Minibinder substitutions against a cyanobacterial Rpn family nuclease

The target is an Rpn family recombination-promoting nuclease/putative transposase from Cyanophyceae, possibly a single domain of it.

Target sequence: MAYDNICKYLAEEYPSEFFHWLLGEEPRDIQVLKTELSAEPIQADALSLLQSTNQILHLEFQTLPPSEPPLPFRMLDYWVRLHRKYRCPIEQVVIFLKSTSSDLVFNNEFRDINTWHRYRIIRLWEQDPQPLLANRALLPLATLARSNRPNLLLEQVVAEVDRSDAARSWGFPP

Starting minibinder: GINESEKEVDELAKEVKEMVKNDPSPTKEQEKLRYRYIKKIDKTKDPMFKAIYAMLLLQVLEN

All structures and binding effects described here are computed, and none has been measured.

The first design makes L56Y and L58I in the binder's third helix and is predicted to bind worse than its parent, the starting sequence. In the parent, L56 rests against target V158 and L58 against target A2 and Y3. The variant has no reliable placement on the target, so the effects of the bulkier tyrosine and the branched isoleucine cannot be separated.

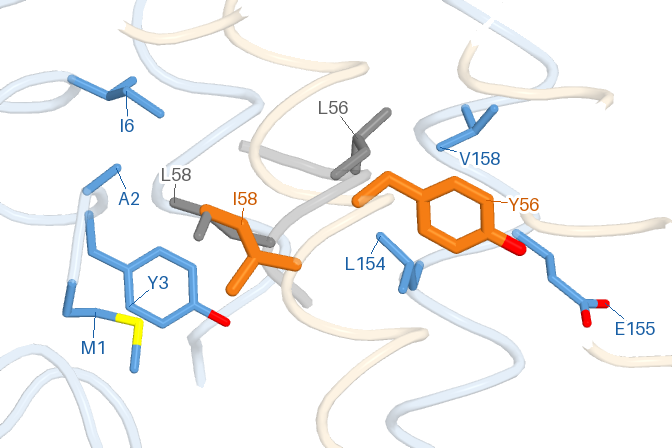
L56Y and L58I near target A2, Y3 and V158, with old side chains in gray, new ones in orange and target residues in blue. Only one of the repeated predictions is pictured each time, with dashes for its possible hydrogen bonds; some don't hold up in repeat predictions, and the text doesn't count them.

With K40Y and A54S, the ranking is essentially unchanged and the parent stays. K40, in the second helix, gives up its salt bridge to target D162, and the tyrosine finds no lasting partner. Binder R36 and Y53 also lose their bonds to D162, which suggests that this polar network is dispensable. Position 54 only grazes target I6 either way.

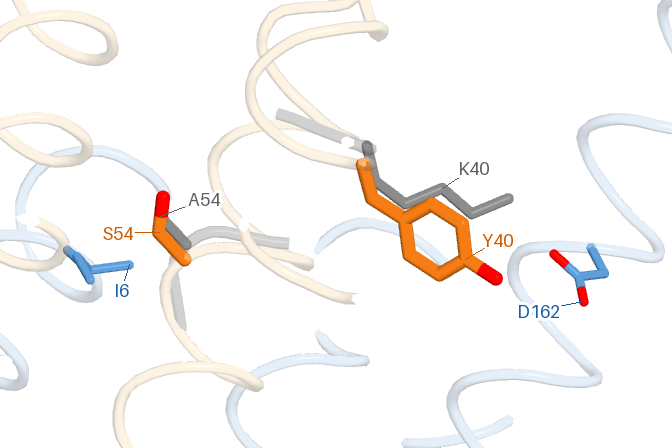
K40Y and A54S with target I6 and D162.

M55F and Q59L, both in the third helix, are computed to be strongly favorable, and this design becomes the parent. F55 keeps methionine's contacts with target Y3, I6, P140 and L144, though not C7. L59 still lies against target Y3 and T143, but without glutamine's hydrogen bonds to them or its contact with L144. Binder A51 also reaches target L10. A rigid ring and a nonpolar neighbor probably suit this hydrophobic patch, although neither can be credited alone.

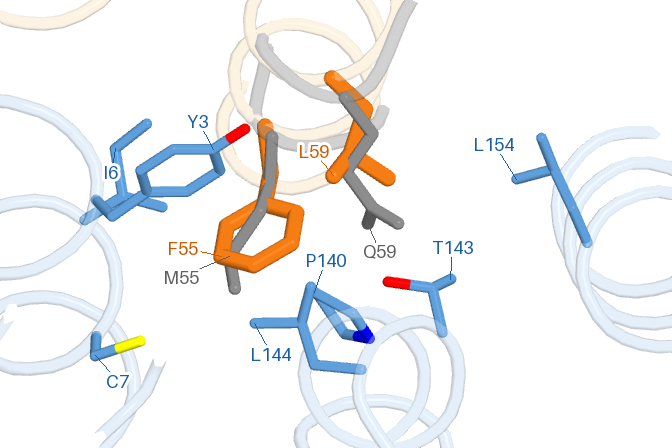
M55F and Q59L among target Y3, I6, C7, P140, T143 and L144.

A design carrying F49R, F55R and L56Y ranks far lower and is dropped. In the parent, F49 lies along target S164, D165 and R168, F55 occupies the hydrophobic patch, and L56 meets target V158. No dependable complex emerges for the variant. Burying a charge at 55 is a plausible cause, but L56Y has now appeared twice in designs that fail to settle on the target.

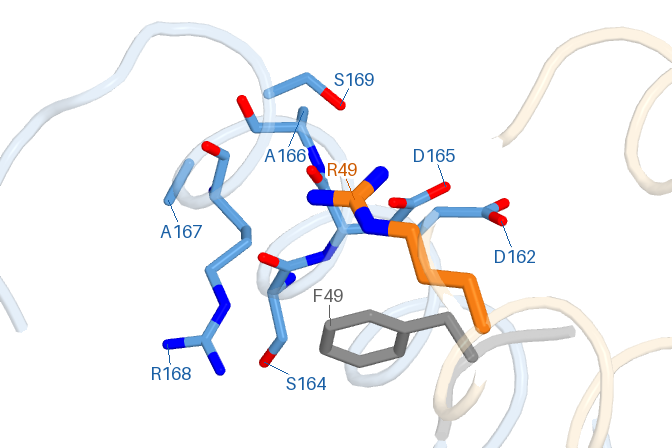
F49R near target S164, D165 and R168, with the variant laid onto the earlier design's pose.

L12W with M48Y is predicted to bind much worse, so the parent is kept. W12, in the first helix, adds target I6 to leucine's contacts with N5 and Y9. M48, near the start of the third helix, sits among target Y14, R136 and A137, whereas Y48 touches L10 and Y14 and hydrogen bonds to the R136 backbone. Binder S5 loses its hydrogen bonds to target Y9 and E13, suggesting that the larger rings shift the binder.

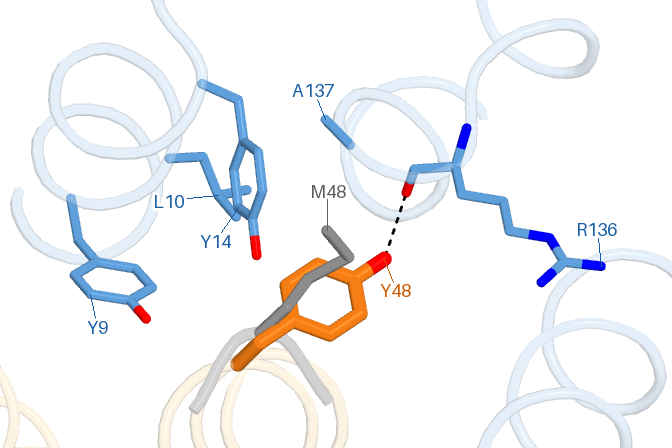
M48Y with target Y9, L10, Y14, R136 and A137.

The combination of P47L, F49R and A51I is computed to be unfavorable and is not carried forward. Position 47 remains at the edge of the interface. R49 exchanges phenylalanine's contacts with target S164, D165 and R168 for a hydrogen bond to the V161 backbone. I51 touches target I6 and Y9 where alanine touched Y9 and L10. Either an exposed arginine or crowding at 51 could account for the decline.

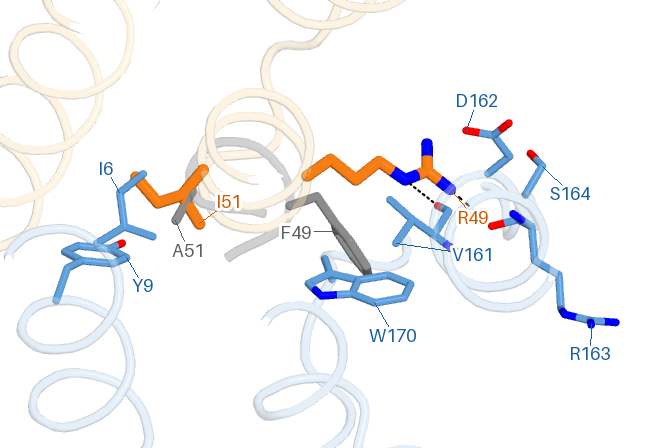
F49R and A51I with target I6, Y9, V161 and S164.

E8R together with M48L ranks higher and gives the new parent. Binder E8, in the first helix, sat close to the like charges of target E12 and E13. R8 keeps the contact with target Y9 and forms a salt bridge to E12, despite nearby target K8. L48 retains methionine's packing with target Y14, R136 and A137. Turning repulsion into attraction is the likelier explanation, though the two substitutions are not tested apart.

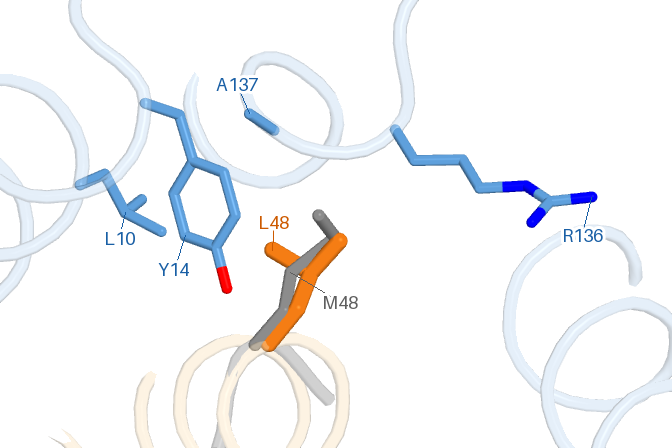
M48L with target L10, Y14, R136 and A137.

M19Q, L48I and I52N leave predicted binding about level, and the parent is retained. Position 19 hardly reaches target A2 with either residue. I48 fills the same site as leucine, with a backbone hydrogen bond to target Y14. N52 keeps isoleucine's contacts with target P140 and V161 and hydrogen bonds to the R136 backbone, which may offset the cost of burying a polar group.

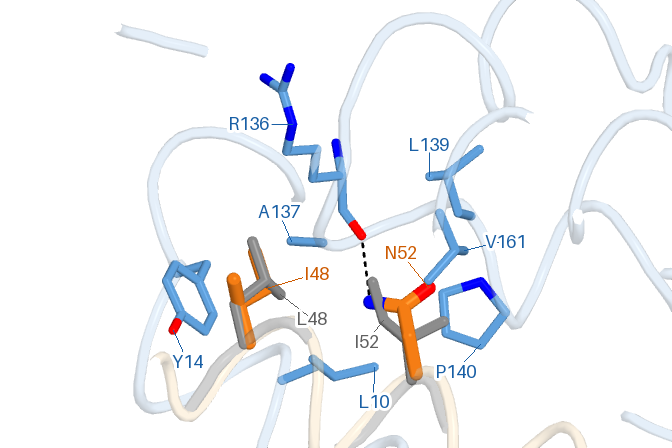
L48I and I52N with target Y14, R136, P140 and V161.

The design with K40E and L59A ranks lower and is set aside. E40 replaces the salt bridge to target D162 with a negative charge close to target D165. A59 makes a backbone hydrogen bond to target Y3 but loses leucine's packing against Y3 and T143, and binder L56 parts from target V158. Charge repulsion and lost nonpolar surface may both contribute.

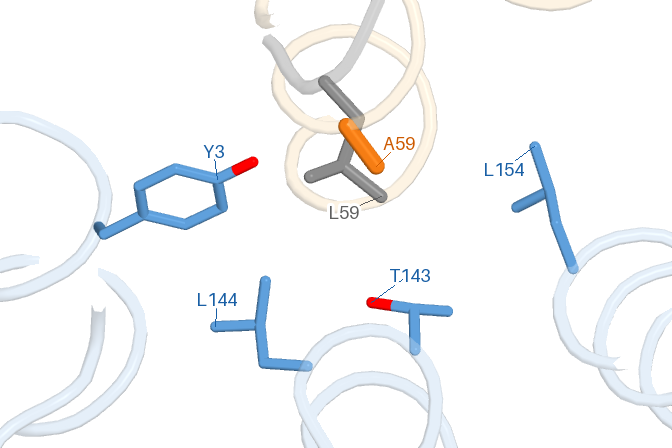
L59A with target Y3, T143, L144 and L154.

P47L, F49L and A54T are predicted to bind better as a set, and all three pass into the parent. L47 and T54, like the residues they replace, only brush the target. L49 touches just target D165, where phenylalanine also reached R136, S164 and R168, and binder K40 switches its salt bridge from D162 to D165. These contacts do not explain the gain. P47L also appeared in a design that ranked lower, so it is no guarantee of improvement.

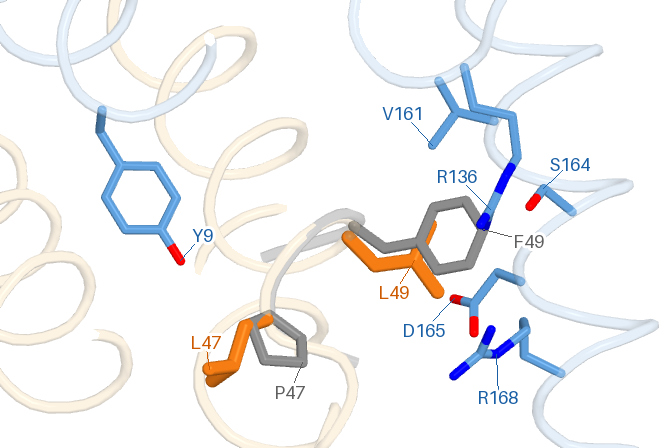
F49L and P47L with target Y9, R136, S164, D165 and R168.

For R36M and D46W the computed effect is strongly unfavorable, and the parent stands. M36, in the second helix, loses arginine's salt bridge to target D162 and makes no steady contact. D46, in the loop before the third helix, pairs with target R168, while W46 instead lies against W170, F172, P173 and P174 at the end of the target chain. That possibly mobile tail seems a poor substitute for the charge pairs.

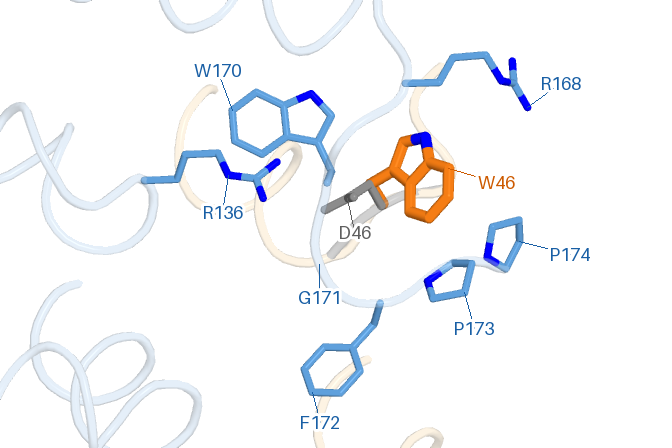
D46W with target R168, W170, F172, P173 and P174.

Substituting R8Y and R36Q gives a design predicted to bind worse, which is discarded. Y8 stays against target Y9 and hydrogen bonds to the N5 backbone, but it cannot form arginine's salt bridges with E12 and E13. Q36 no longer holds target D162, although binder K40 moves over to it. Removing two positive charges that face acidic surface is the likely cost.

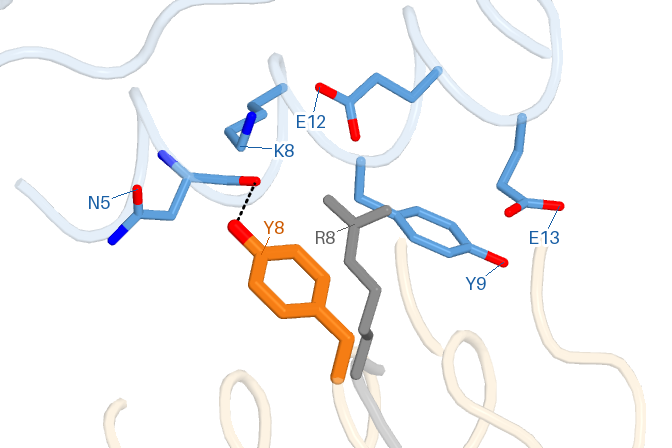
R8Y with target N5, K8, Y9, E12 and E13.

R8E paired with F55L ranks far below the parent and is not kept. The parent's R8 bridges target E12 and E13, and its F55 sits among target Y3, I6, P140 and L144. The variant's position on the target is too uncertain to yield contacts. Restored repulsion at 8 and a smaller side chain at 55 are both reasonable suspects.

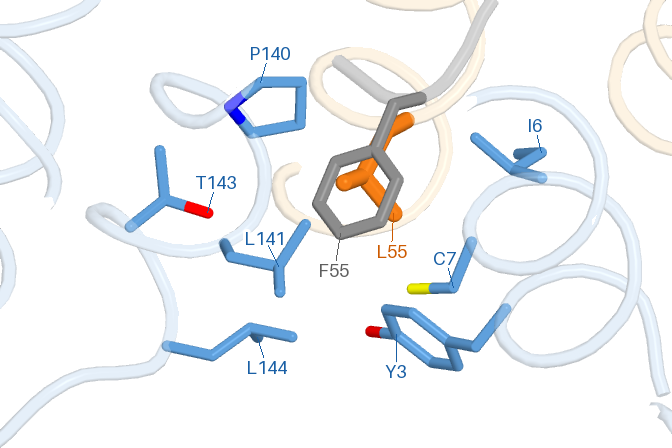
F55L with target Y3, I6, P140 and L144.

K40T and Y53L are computed to be roughly neutral, leaving the parent in place. T40 trades the salt bridge to target D165 for contact with target W170. Y53 lies against target V161 and D165 and hydrogen bonds to the latter, whereas L53 scarcely meets V161. The salt bridges of binder R36 and D46 disappear too, so this charged edge again appears able to rearrange at little cost.

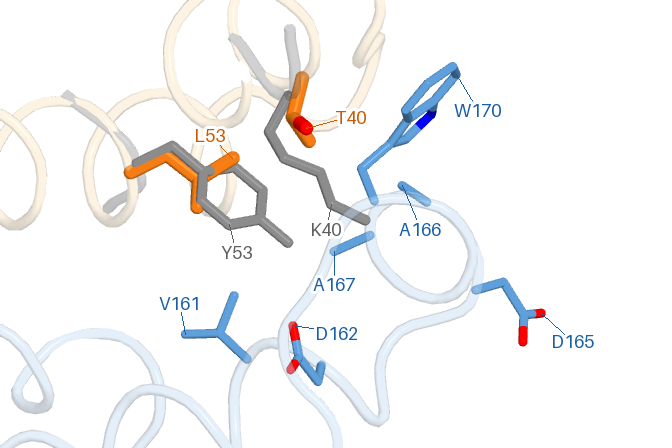
Y53L and K40T with target V161, D162, D165 and W170.

Combining F55L with E62Q is predicted to bind much worse, and the parent is unchanged. L55 reaches target Y3, I6 and P140 but falls short of L144. Q62, near the binder's C-terminus, keeps glutamate's hydrogen bond and packing with target Y3 and adds a hydrogen bond to K98. Since 62 loses no contacts and both F55L designs fall steeply, an underfilled patch at 55 is the more probable cause.

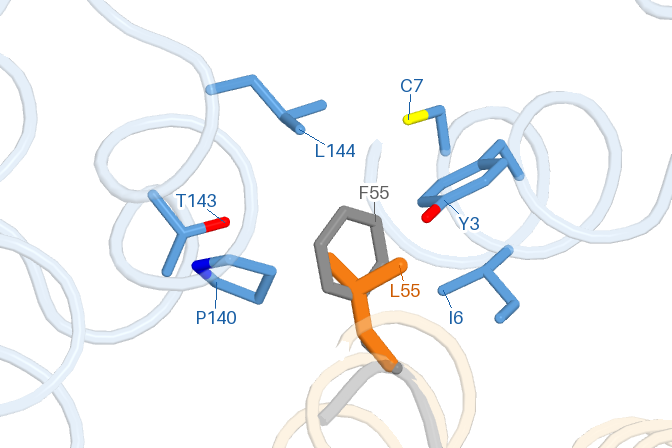
F55L with target Y3, I6, C7, P140, T143 and L144.

R8E with L48F is computed to be strongly unfavorable and is not adopted. E8 loses the salt bridges to target E12 and E13 and most of its contact with Y9, which binder L12 also leaves. F48 adds target L10 to leucine's contacts but loses the backbone hydrogen bond to Y14. Both glutamate at 8 and an aromatic at 48 have accompanied large drops before, so either or both may be responsible.

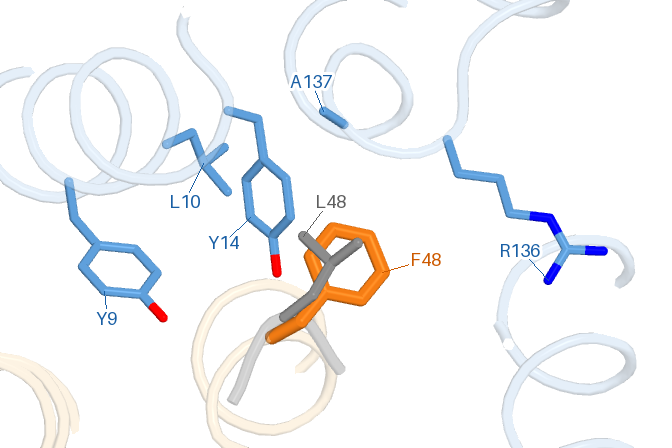
L48F with target L10, Y14, R136 and A137.

The best design overall carries E8R, P47L, M48L, F49L, A54T, M55F and Q59L. It ranks far higher than the starting minibinder, and its interface is predicted with confidence.

Final sequence: GINESEKRVDELAKEVKEMVKNDPSPTKEQEKLRYRYIKKIDKTKDLLLKAIYTFLLLLVLEN

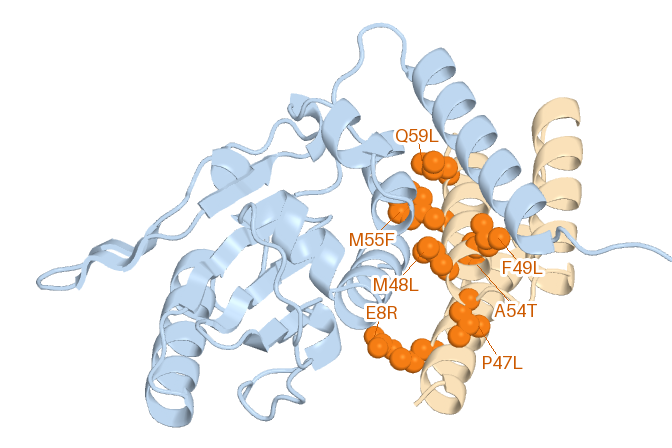
The final complex, with the target in pale blue, the binder in pale orange and side chains that differ from the start as orange spheres.

The predictions favor a binder whose third helix covers the target's hydrophobic patch, with phenylalanine at 55 against Y3, I6, P140 and L144 and leucine at 59 against Y3 and T143. Leucines at binder 56 and 58 extend this surface to target V158 and A2. Binder 48 suits a medium aliphatic residue, leucine or isoleucine, among target Y14, R136 and A137. The first helix does best with arginine at 8, facing target E12 and E13, and leucine at 12.

At the charged edge, the best design pairs R36, K40 and D46 with target D162, D165 and R168. These pairs can be lost without a predicted penalty, yet both designs that replace R36 rank lower. Binder 40, 52, 53 and 54 tolerate some variation.

The predictions disfavor leucine or arginine at binder 55, glutamate at 8 or 40, aromatics at 48, arginine at 49, tyrosine at 56, alanine at 59 and tryptophan at 12 or 46. Every design changes several residues at once, so the firmest of these warnings are those that recur with different partners: F55L, R8E, F49R, L56Y and a ring at 48.